Designing a minibinder against a Mytilus stanniocalcin-like protein

The binder covers a mostly helical surface of the stanniocalcin-like protein from Mytilus, where exposed aromatic side chains lie among polar residues and loops. Two binder helices and the loop between them rest against it. All structures and binding effects described here come from computation, and none has been tested at the bench.

Target sequence: MTPLRYNMQDVRSECTDWAHNGTCDFYDCFEQRFPCGSSGYALGYGGKYCRKFQQPQFRSLFNAAGQVFLDKMSKCEMDAVLPFYEQQSITCSAEYDMVFKHQEDCYIQSGYCDVVLE

Starting binder: QKLSRREARRLFRPFQRHFLFQIAFFLKNGLFDSDKGDELLDFFLDFVDGYVDFFFKFYGLDRDRDPREVFVEELRAEVADYFLFFIERRQ

A model of the two together, with the target as the first chain:
């Protein structure tokens, strides 16, 4: 059973603003509030992915529609994590399960209508 | 408490499908120009190792290098096949 992590730092309005603006520093705020470590979503996956998508050399591979999509994805993913950030405690594995499913929903919400192979 | 390779592979399949779903989305939705395909492929291939590593950490499957390396090689091969299929499908 994955143990609960109680918050180690209060919710900060600066951090919620970063999530709404798609700023990857939100994941550092999340880790400071709930230290899940490298095995957790924030450090182990979400934050790394977020920062990779913001690198200019990566973004330059995408056309204008693609760059809009990358921005929408970052905001959508962090908006999905915000409810966990605002809780008093979490289980680090439950965080991943919810965000993993929300990430696919974010792809769909950006206007993607094509049926993906199953 | 070491999982067998068969058990670890079964747990990995949803992670694998999720990774490939994202790549198929990028490839099918016109988000990059075809002359950028090789560079984008390199990006996703570089991310595969970290993704597999996260899967092992997530399930508490640590440093059994034999199963991890096989998963990395298999996922990298599938990613390359997806790019080949979608980029070189141009008639």
């Amino acid at each position: 059973m994955t143990p609960l992590r109680y918050n180690m730092q209060d919710v900060r309005s600066e951090c919620t603003d970063w999530a709404h603006n798609g700023t990857c520093d939100f994941y550092d705020c999340f880790e400071q509030r709930f230290p899940c470590g490298s095995s957790g979503y924030a450090l182990g996956y979400g934050g790394k992915y977020c920062r990779k998508f913001q690198q200019p050399q990566f973004r330059s591979l995408f056309n204008a529609a693609g760059q809009v999509f990358l921005d929408k994805m970052s905001k959508c993913e962090m908006d999905a994590v915000l409810p966990f950030y605002e809780q008093q405690s979490i289980t680090c594995s439950a965080e991943y399960d919810m965000v993993f499913k929300h990430q696919e929903d974010c792809y769909i919400q950006s206007g993607y209508c094509d049926v993906v192979l199953e | 408490q070491k999982l067998s390779r068969r058990e670890a592979r079964r747990l990995f399949r949803p992670f694998q499908r999720h990774f490939l779903f994202q790549i198929a989305f990028f490839l099918k939705n016109g988000l990059f120009d075809s002359d950028k395909g090789d560079e984008l492929l390199d990006f996703f291939l570089d991310f595969v190792d970290g993704y597999v590593d996260f899967f092992f950490k997530f399930y508490g499957l640590d440093r059994d290098r034999d199963p991890r390396e096989v998963f990395v090689e298999e996922l990298r091969a599938e990613v390359a096949d997806y790019f080949l299929f979608f980029i070189e499908r141009r008639q």

Each variant is made from the best design so far and compared with it.

1. What consequence does Y51Q have for binding? Predicted binding becomes weaker. In the second helix, the binder's Y51 lies against target Y45, whereas glutamine only grazes target Y45 and Y49. This aromatic patch probably prefers a broad ring to a flexible amide.

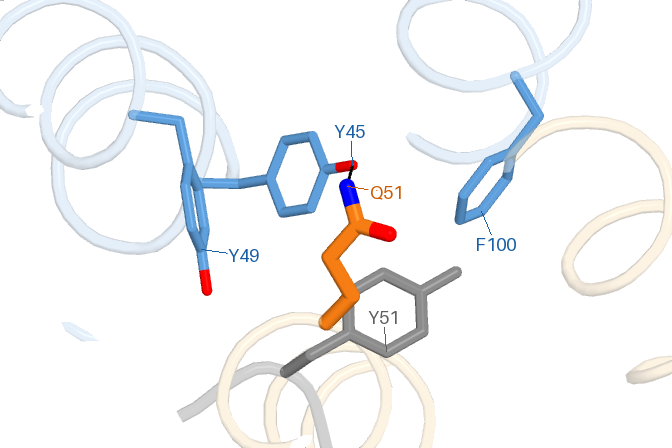
Y51Q near target Y45, Y49 and F100, with the old side chain gray, the new one orange and target residues blue. The close-ups each come from a single predicted structure, whose polar contacts are dashed; a bond that most other predictions lack is treated as absent in the text.

2. If you tried F21Y+K28N+G30L, what would you anticipate? A steep predicted decline, with no reliable placement of the binder. Beforehand, binder F21 rests on target E104 and Y107, binder K28 hardly reaches the target, and the backbone of binder G30 hydrogen-bonds to target N63. Leucine may not fit a loop shape that glycine allows, but no mutation is tested alone.

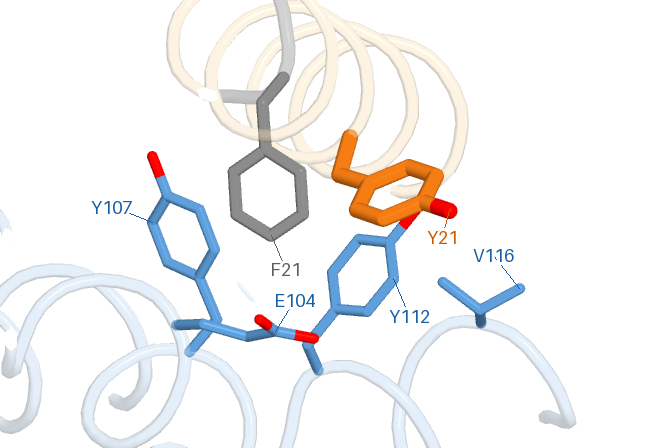
F21Y near target E104, Y107, Y112 and V116.

3. In which direction does F21Y+L31K+L40M shift affinity? Sharply downward in the prediction, which settles on no convincing complex. The binder's loop residue L31 had nestled against target F62, G66 and F69, and its L40 against target F58, L61 and F62. Placing a charged lysine in that greasy patch is a plausible cause, though the other mutations could contribute.

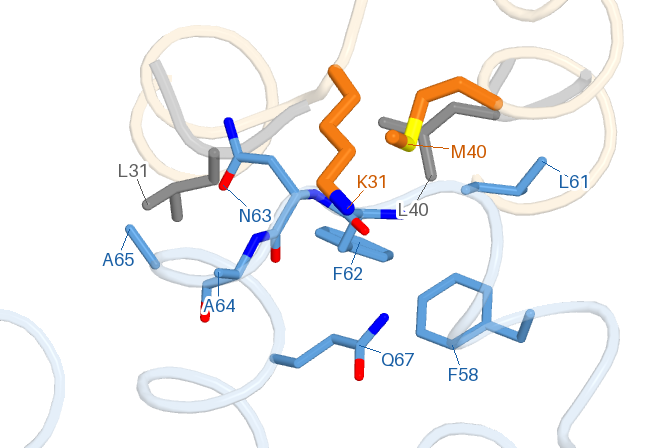
L31K and L40M, laid onto the earlier design's pose, near target F58, L61, F62 and N63.

4. Does Q22L make this a weaker binder? Yes, weaker according to the model. From the first helix, binder Q22 hydrogen-bonds to target Q103 and Y107. Leucine still touches Y107 but can form neither bond, suggesting that this spot needs a polar tip.

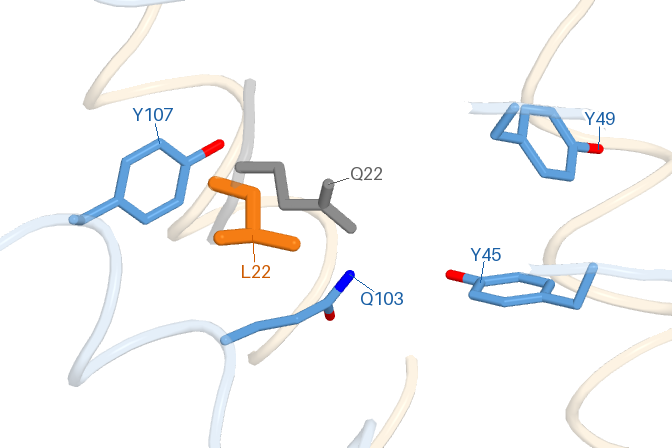
Q22L near target Y45, Y49, Q103 and Y107.

5. Would K57R bind more weakly than the best design so far, or more strongly? More weakly, the model predicts. Both side chains lean on target S39, so the local contact explains little. Farther away, binder Q22 loses its bond to target Q103, and binder L31 its contact with target F62.

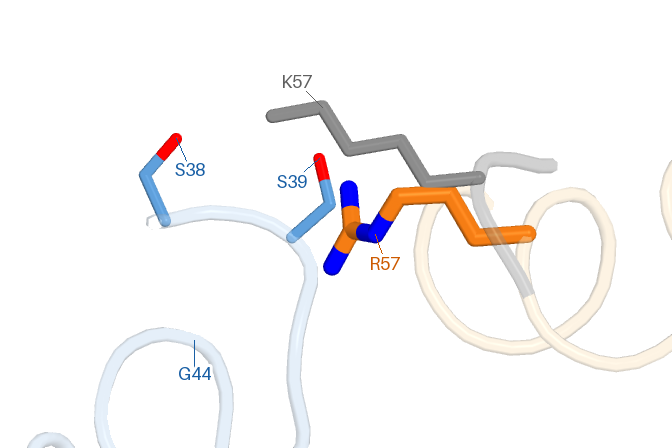
K57R near target S38, S39 and G44.

6. Should F47E be avoided? No, it boosts predicted binding and is carried forward. In the second helix, binder F47 simply lies on target Y49. Glutamate keeps that contact, adds a hydrogen bond to it, and stretches along target K52 to form a salt bridge. An acid appears to suit this lysine-bearing stretch better than a ring.

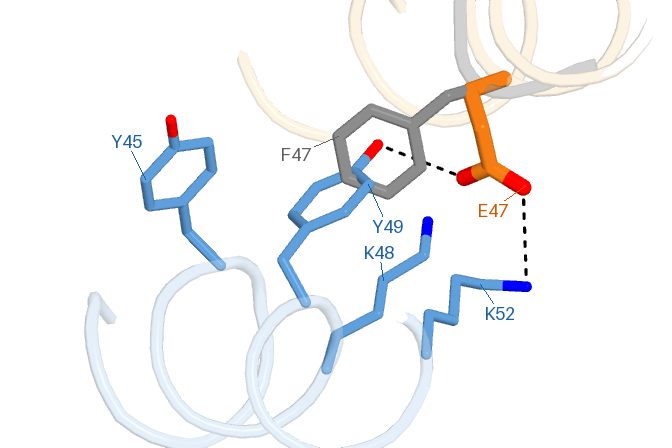
F47E near target Y45, K48, Y49 and K52.

7. What does A24E+K28E+N29L do to binding? It weakens in the model. Neither new glutamate holds a steady contact, whereas binder K28 had rested on target V115 and binder A24 had brushed target L117. Leucine at binder position 29 still touches target Y112 but gives up asparagine's hydrogen bond to the target C113 backbone. Any of these changes could be responsible.

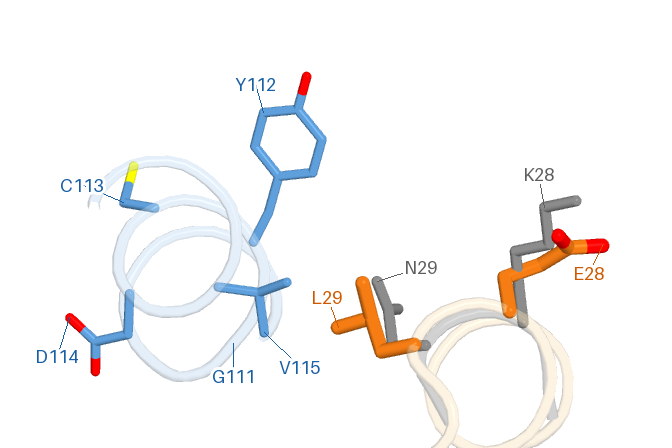
N29L and K28E near target Y112, C113, D114 and V115.

8. What outcome would you anticipate from E47D? A decline in computed binding. Aspartate keeps the hydrogen bond to target Y49 and forms salt bridges with both target K48 and K52, yet it no longer lies along K52. Charge alone seems insufficient, and glutamate's extra carbon may allow a better fit.

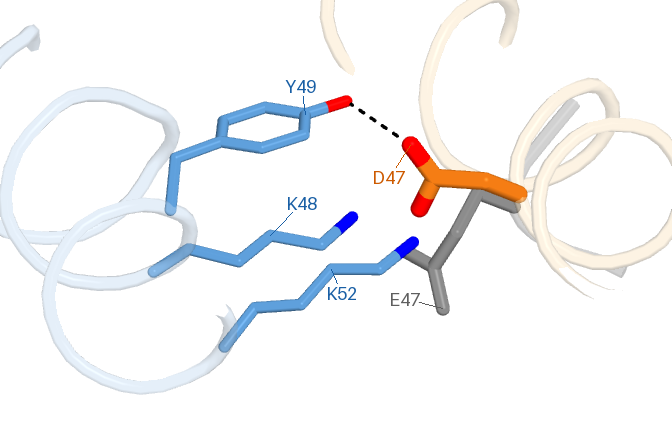
E47D near target K48, Y49 and K52.

9. Which way does L3P+D33K+F58H move affinity? Upward, by prediction, and all three mutations are kept. Binder position 3 has no lasting target contact either way, and binder H58 sits on target S93 and Y96 as phenylalanine did. In the loop, binder K33 retains aspartate's backbone bond to target L61 and contact with N63, while adding packing on target L61 and F62 and a bond to the target S60 backbone. Its longer reach is a likely contributor, but is not tested separately.

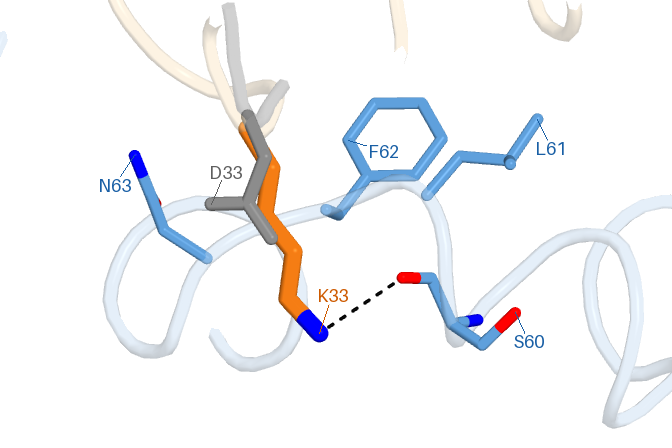
D33K near target S60, L61, F62 and N63.

10. Is the binder weaker with K28Y+N29R+E47R? Yes, much weaker in the model, which cannot dock it with confidence. Binder K28 and N29 have little contact going into this variant, but binder E47 pairs with target K52. Arginine would turn that attraction into repulsion, which may explain part of the loss.

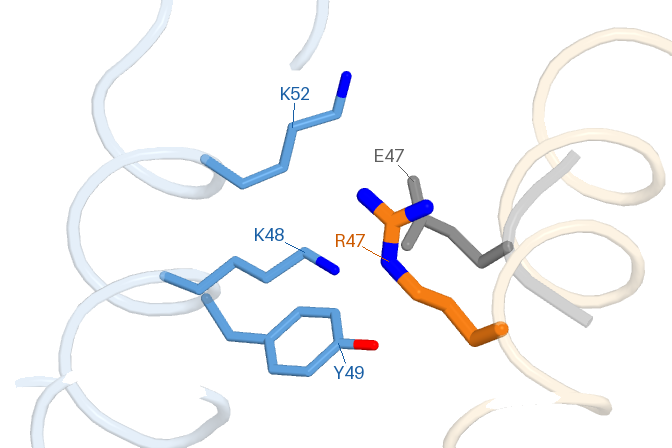
E47R near target K48, Y49 and K52.

11. Would E39M bind more weakly or more strongly? Probably neither, as predicted binding is roughly equal, and E39 stays. Glutamate and methionine both touch target L61 from the binder's second helix, so a greasier side chain apparently adds little.

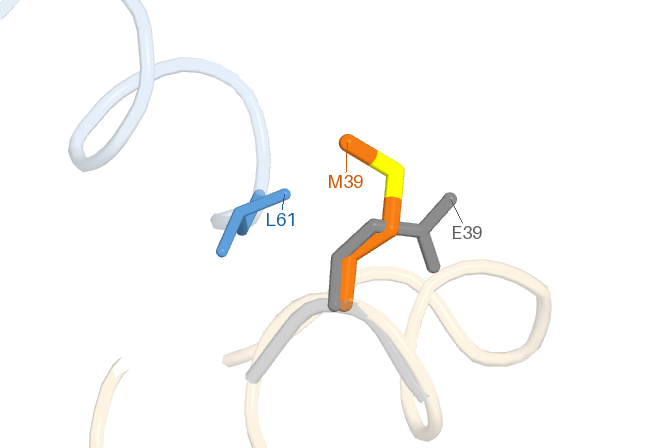
E39M beside target L61.

12. Should H18N+F43P+K57L be avoided? Yes, predicted binding drops drastically, leaving no trustworthy pose. Binder H18 had rested on target F100 and hydrogen-bonded to Q103 and E104, binder F43 had met target F53 and F58, and binder K57 had only skimmed the target. Shorter asparagine may miss histidine's partners, and proline may kink the second helix, but these effects cannot be separated.

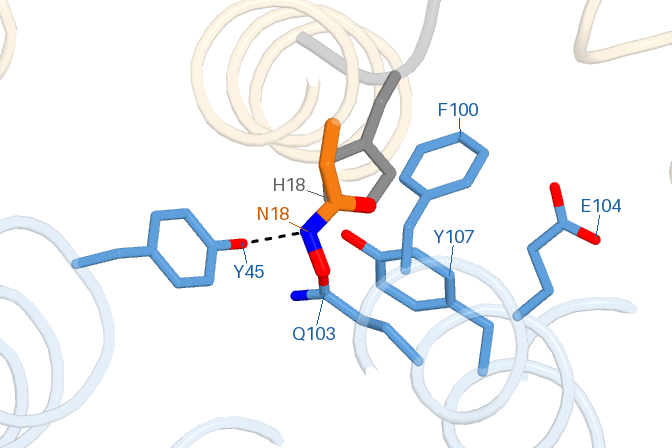
H18N near target F100, Q103, E104 and Y107.

13. What consequence does F21Y+F32I have? Modelled binding becomes stronger, and both are carried forward. Binder Y21 keeps phenylalanine's contacts with target E104 and Y107, reaches target V115, and hydrogen-bonds to target D114, as its added hydroxyl allows. Binder I32 settles on target F62, which phenylalanine only brushed. Either could supply the gain. The result also suggests that the losses in variants 2 and 3 involved the mutations accompanying F21Y.

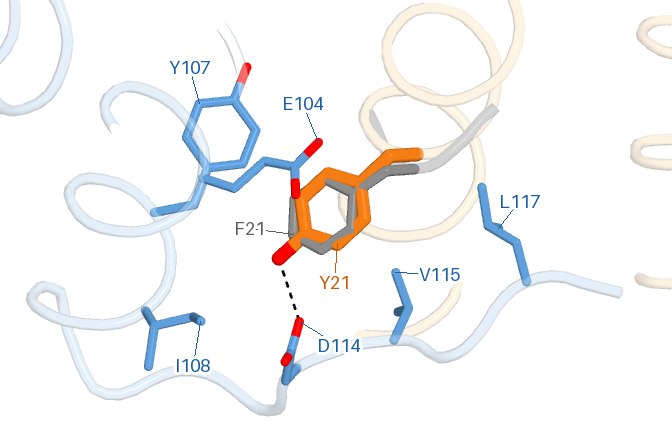
F21Y near target E104, Y107, D114 and V115.

14. If you tried Y21K, what would you expect? A decline, the model says. Lysine forms salt bridges with target E104 and D114, but loses tyrosine's packing on E104, D114 and V115. Binder R17 and H18 also lose their polar links to target E104. A ring seems to serve this site better than a complementary charge.

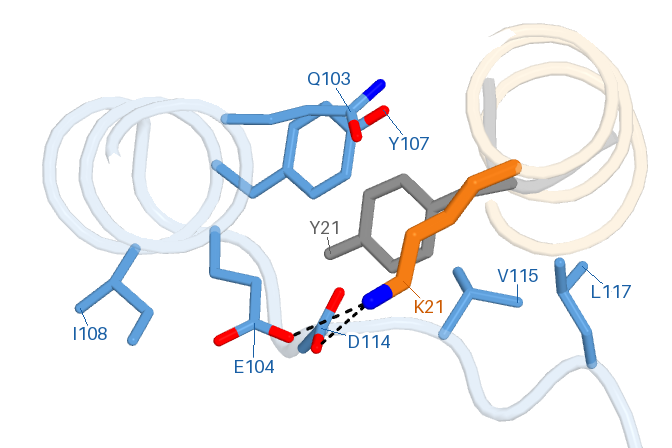
Y21K near target E104, Y107, D114 and L117.

15. In which direction does K28E shift affinity? Predicted affinity rises, and the mutation is kept. Glutamate rests on target V115 as lysine did, but loses a hydrogen bond to the target D114 backbone, so the contacts do not explain the gain. The decline in variant 7 now looks more likely to involve A24E or N29L, though the surrounding design has changed.

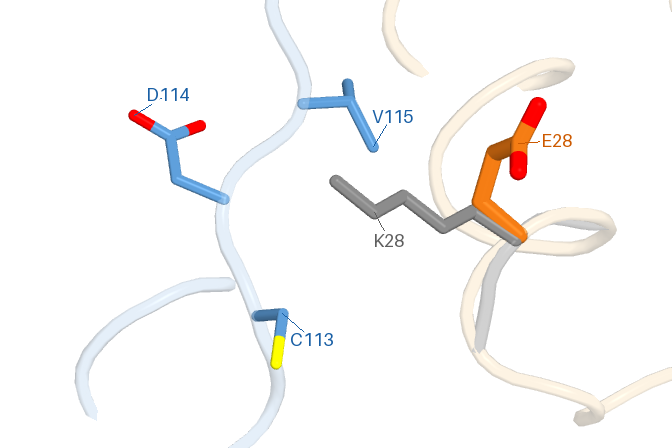
K28E near target C113, D114 and V115.

16. Does E39N weaken the binder? No, it is about equivalent in the prediction and is not adopted. Asparagine touches target L61 just as glutamate and methionine do, so this binder position seems indifferent to charge.

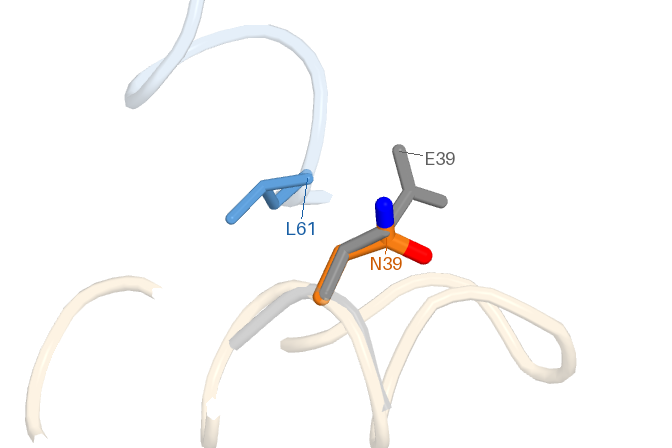
E39N beside target L61.

17. Would H58S bind more weakly or more strongly? About equally, as modelled, and histidine remains. Binder H58 lies on target S93 and Y96 and hydrogen-bonds to the target S39 backbone, whereas serine scarcely reaches S39 and S93. Those contacts apparently contribute little.

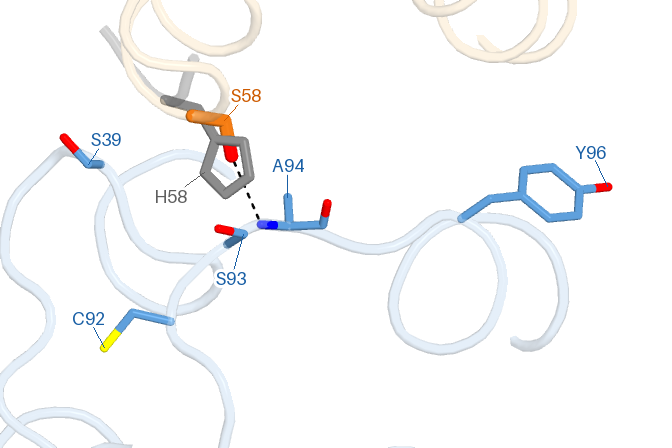
H58S near target S39, S93 and Y96.

18. Should N29P be avoided? Yes, computed binding falls a long way. At the end of the first helix, binder N29 sits against target Y112 and C113 and hydrogen-bonds to the C113 backbone. Proline loses all of this and only grazes target V116. Lacking a backbone NH, it may also distort the helix, which would fit the contacts lost farther along at binder P14 and H18.

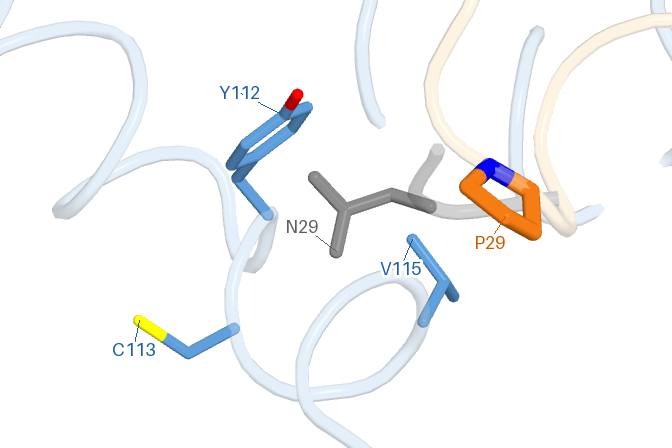
N29P near target Y112, C113 and V115.

The best design overall is variant 15, which carries L3P+F21Y+K28E+F32I+D33K+F47E+F58H. It is predicted to bind far better than the start, with a confidently modelled interface.

Final binder: QKPSRREARRLFRPFQRHFLYQIAFFLENGLIKSDKGDELLDFFLDEVDGYVDFFFKHYGLDRDRDPREVFVEELRAEVADYFLFFIERRQ

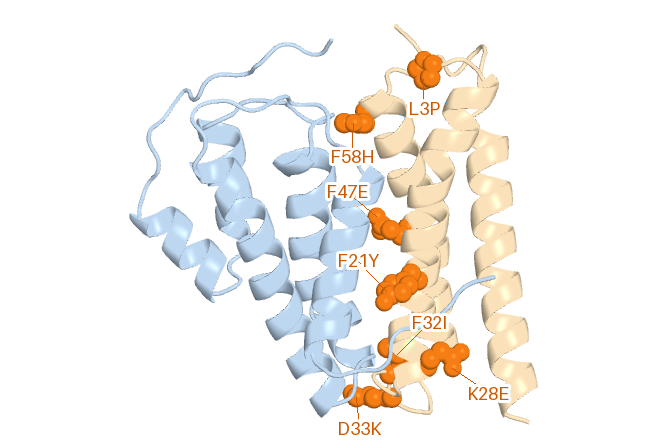
The final complex, with the target pale blue, the binder pale orange and side chains that differ from the start as orange spheres.

The predictions favor a hydrophobic core, with binder F25, F26 and L31 covering the patch formed by target F62, F69, Y107 and Y112, and a ring at binder position 51 beside target Y45 and Y49. Around it they favor hydrogen-bonding side chains: binder H18 and Q22 toward target Q103, E104 and Y107, binder Y21 toward target D114, and binder N29 toward the target C113 backbone. Binder position 47 does best with glutamate facing target K52, and position 28 with glutamate for reasons that remain unclear. Binder K33 and I32 fit along target L61 and F62, though each is favored only in combination. Binder positions 39 and 58 tolerate the substitutions tried.

The predictions argue against proline at binder position 29, leucine at 22, lysine at 21, arginine at 57 and the shorter acid at 47. On the less certain evidence of combined mutations, they also discourage bulk at binder position 30, proline at 43, and positive charge at 31 or 47.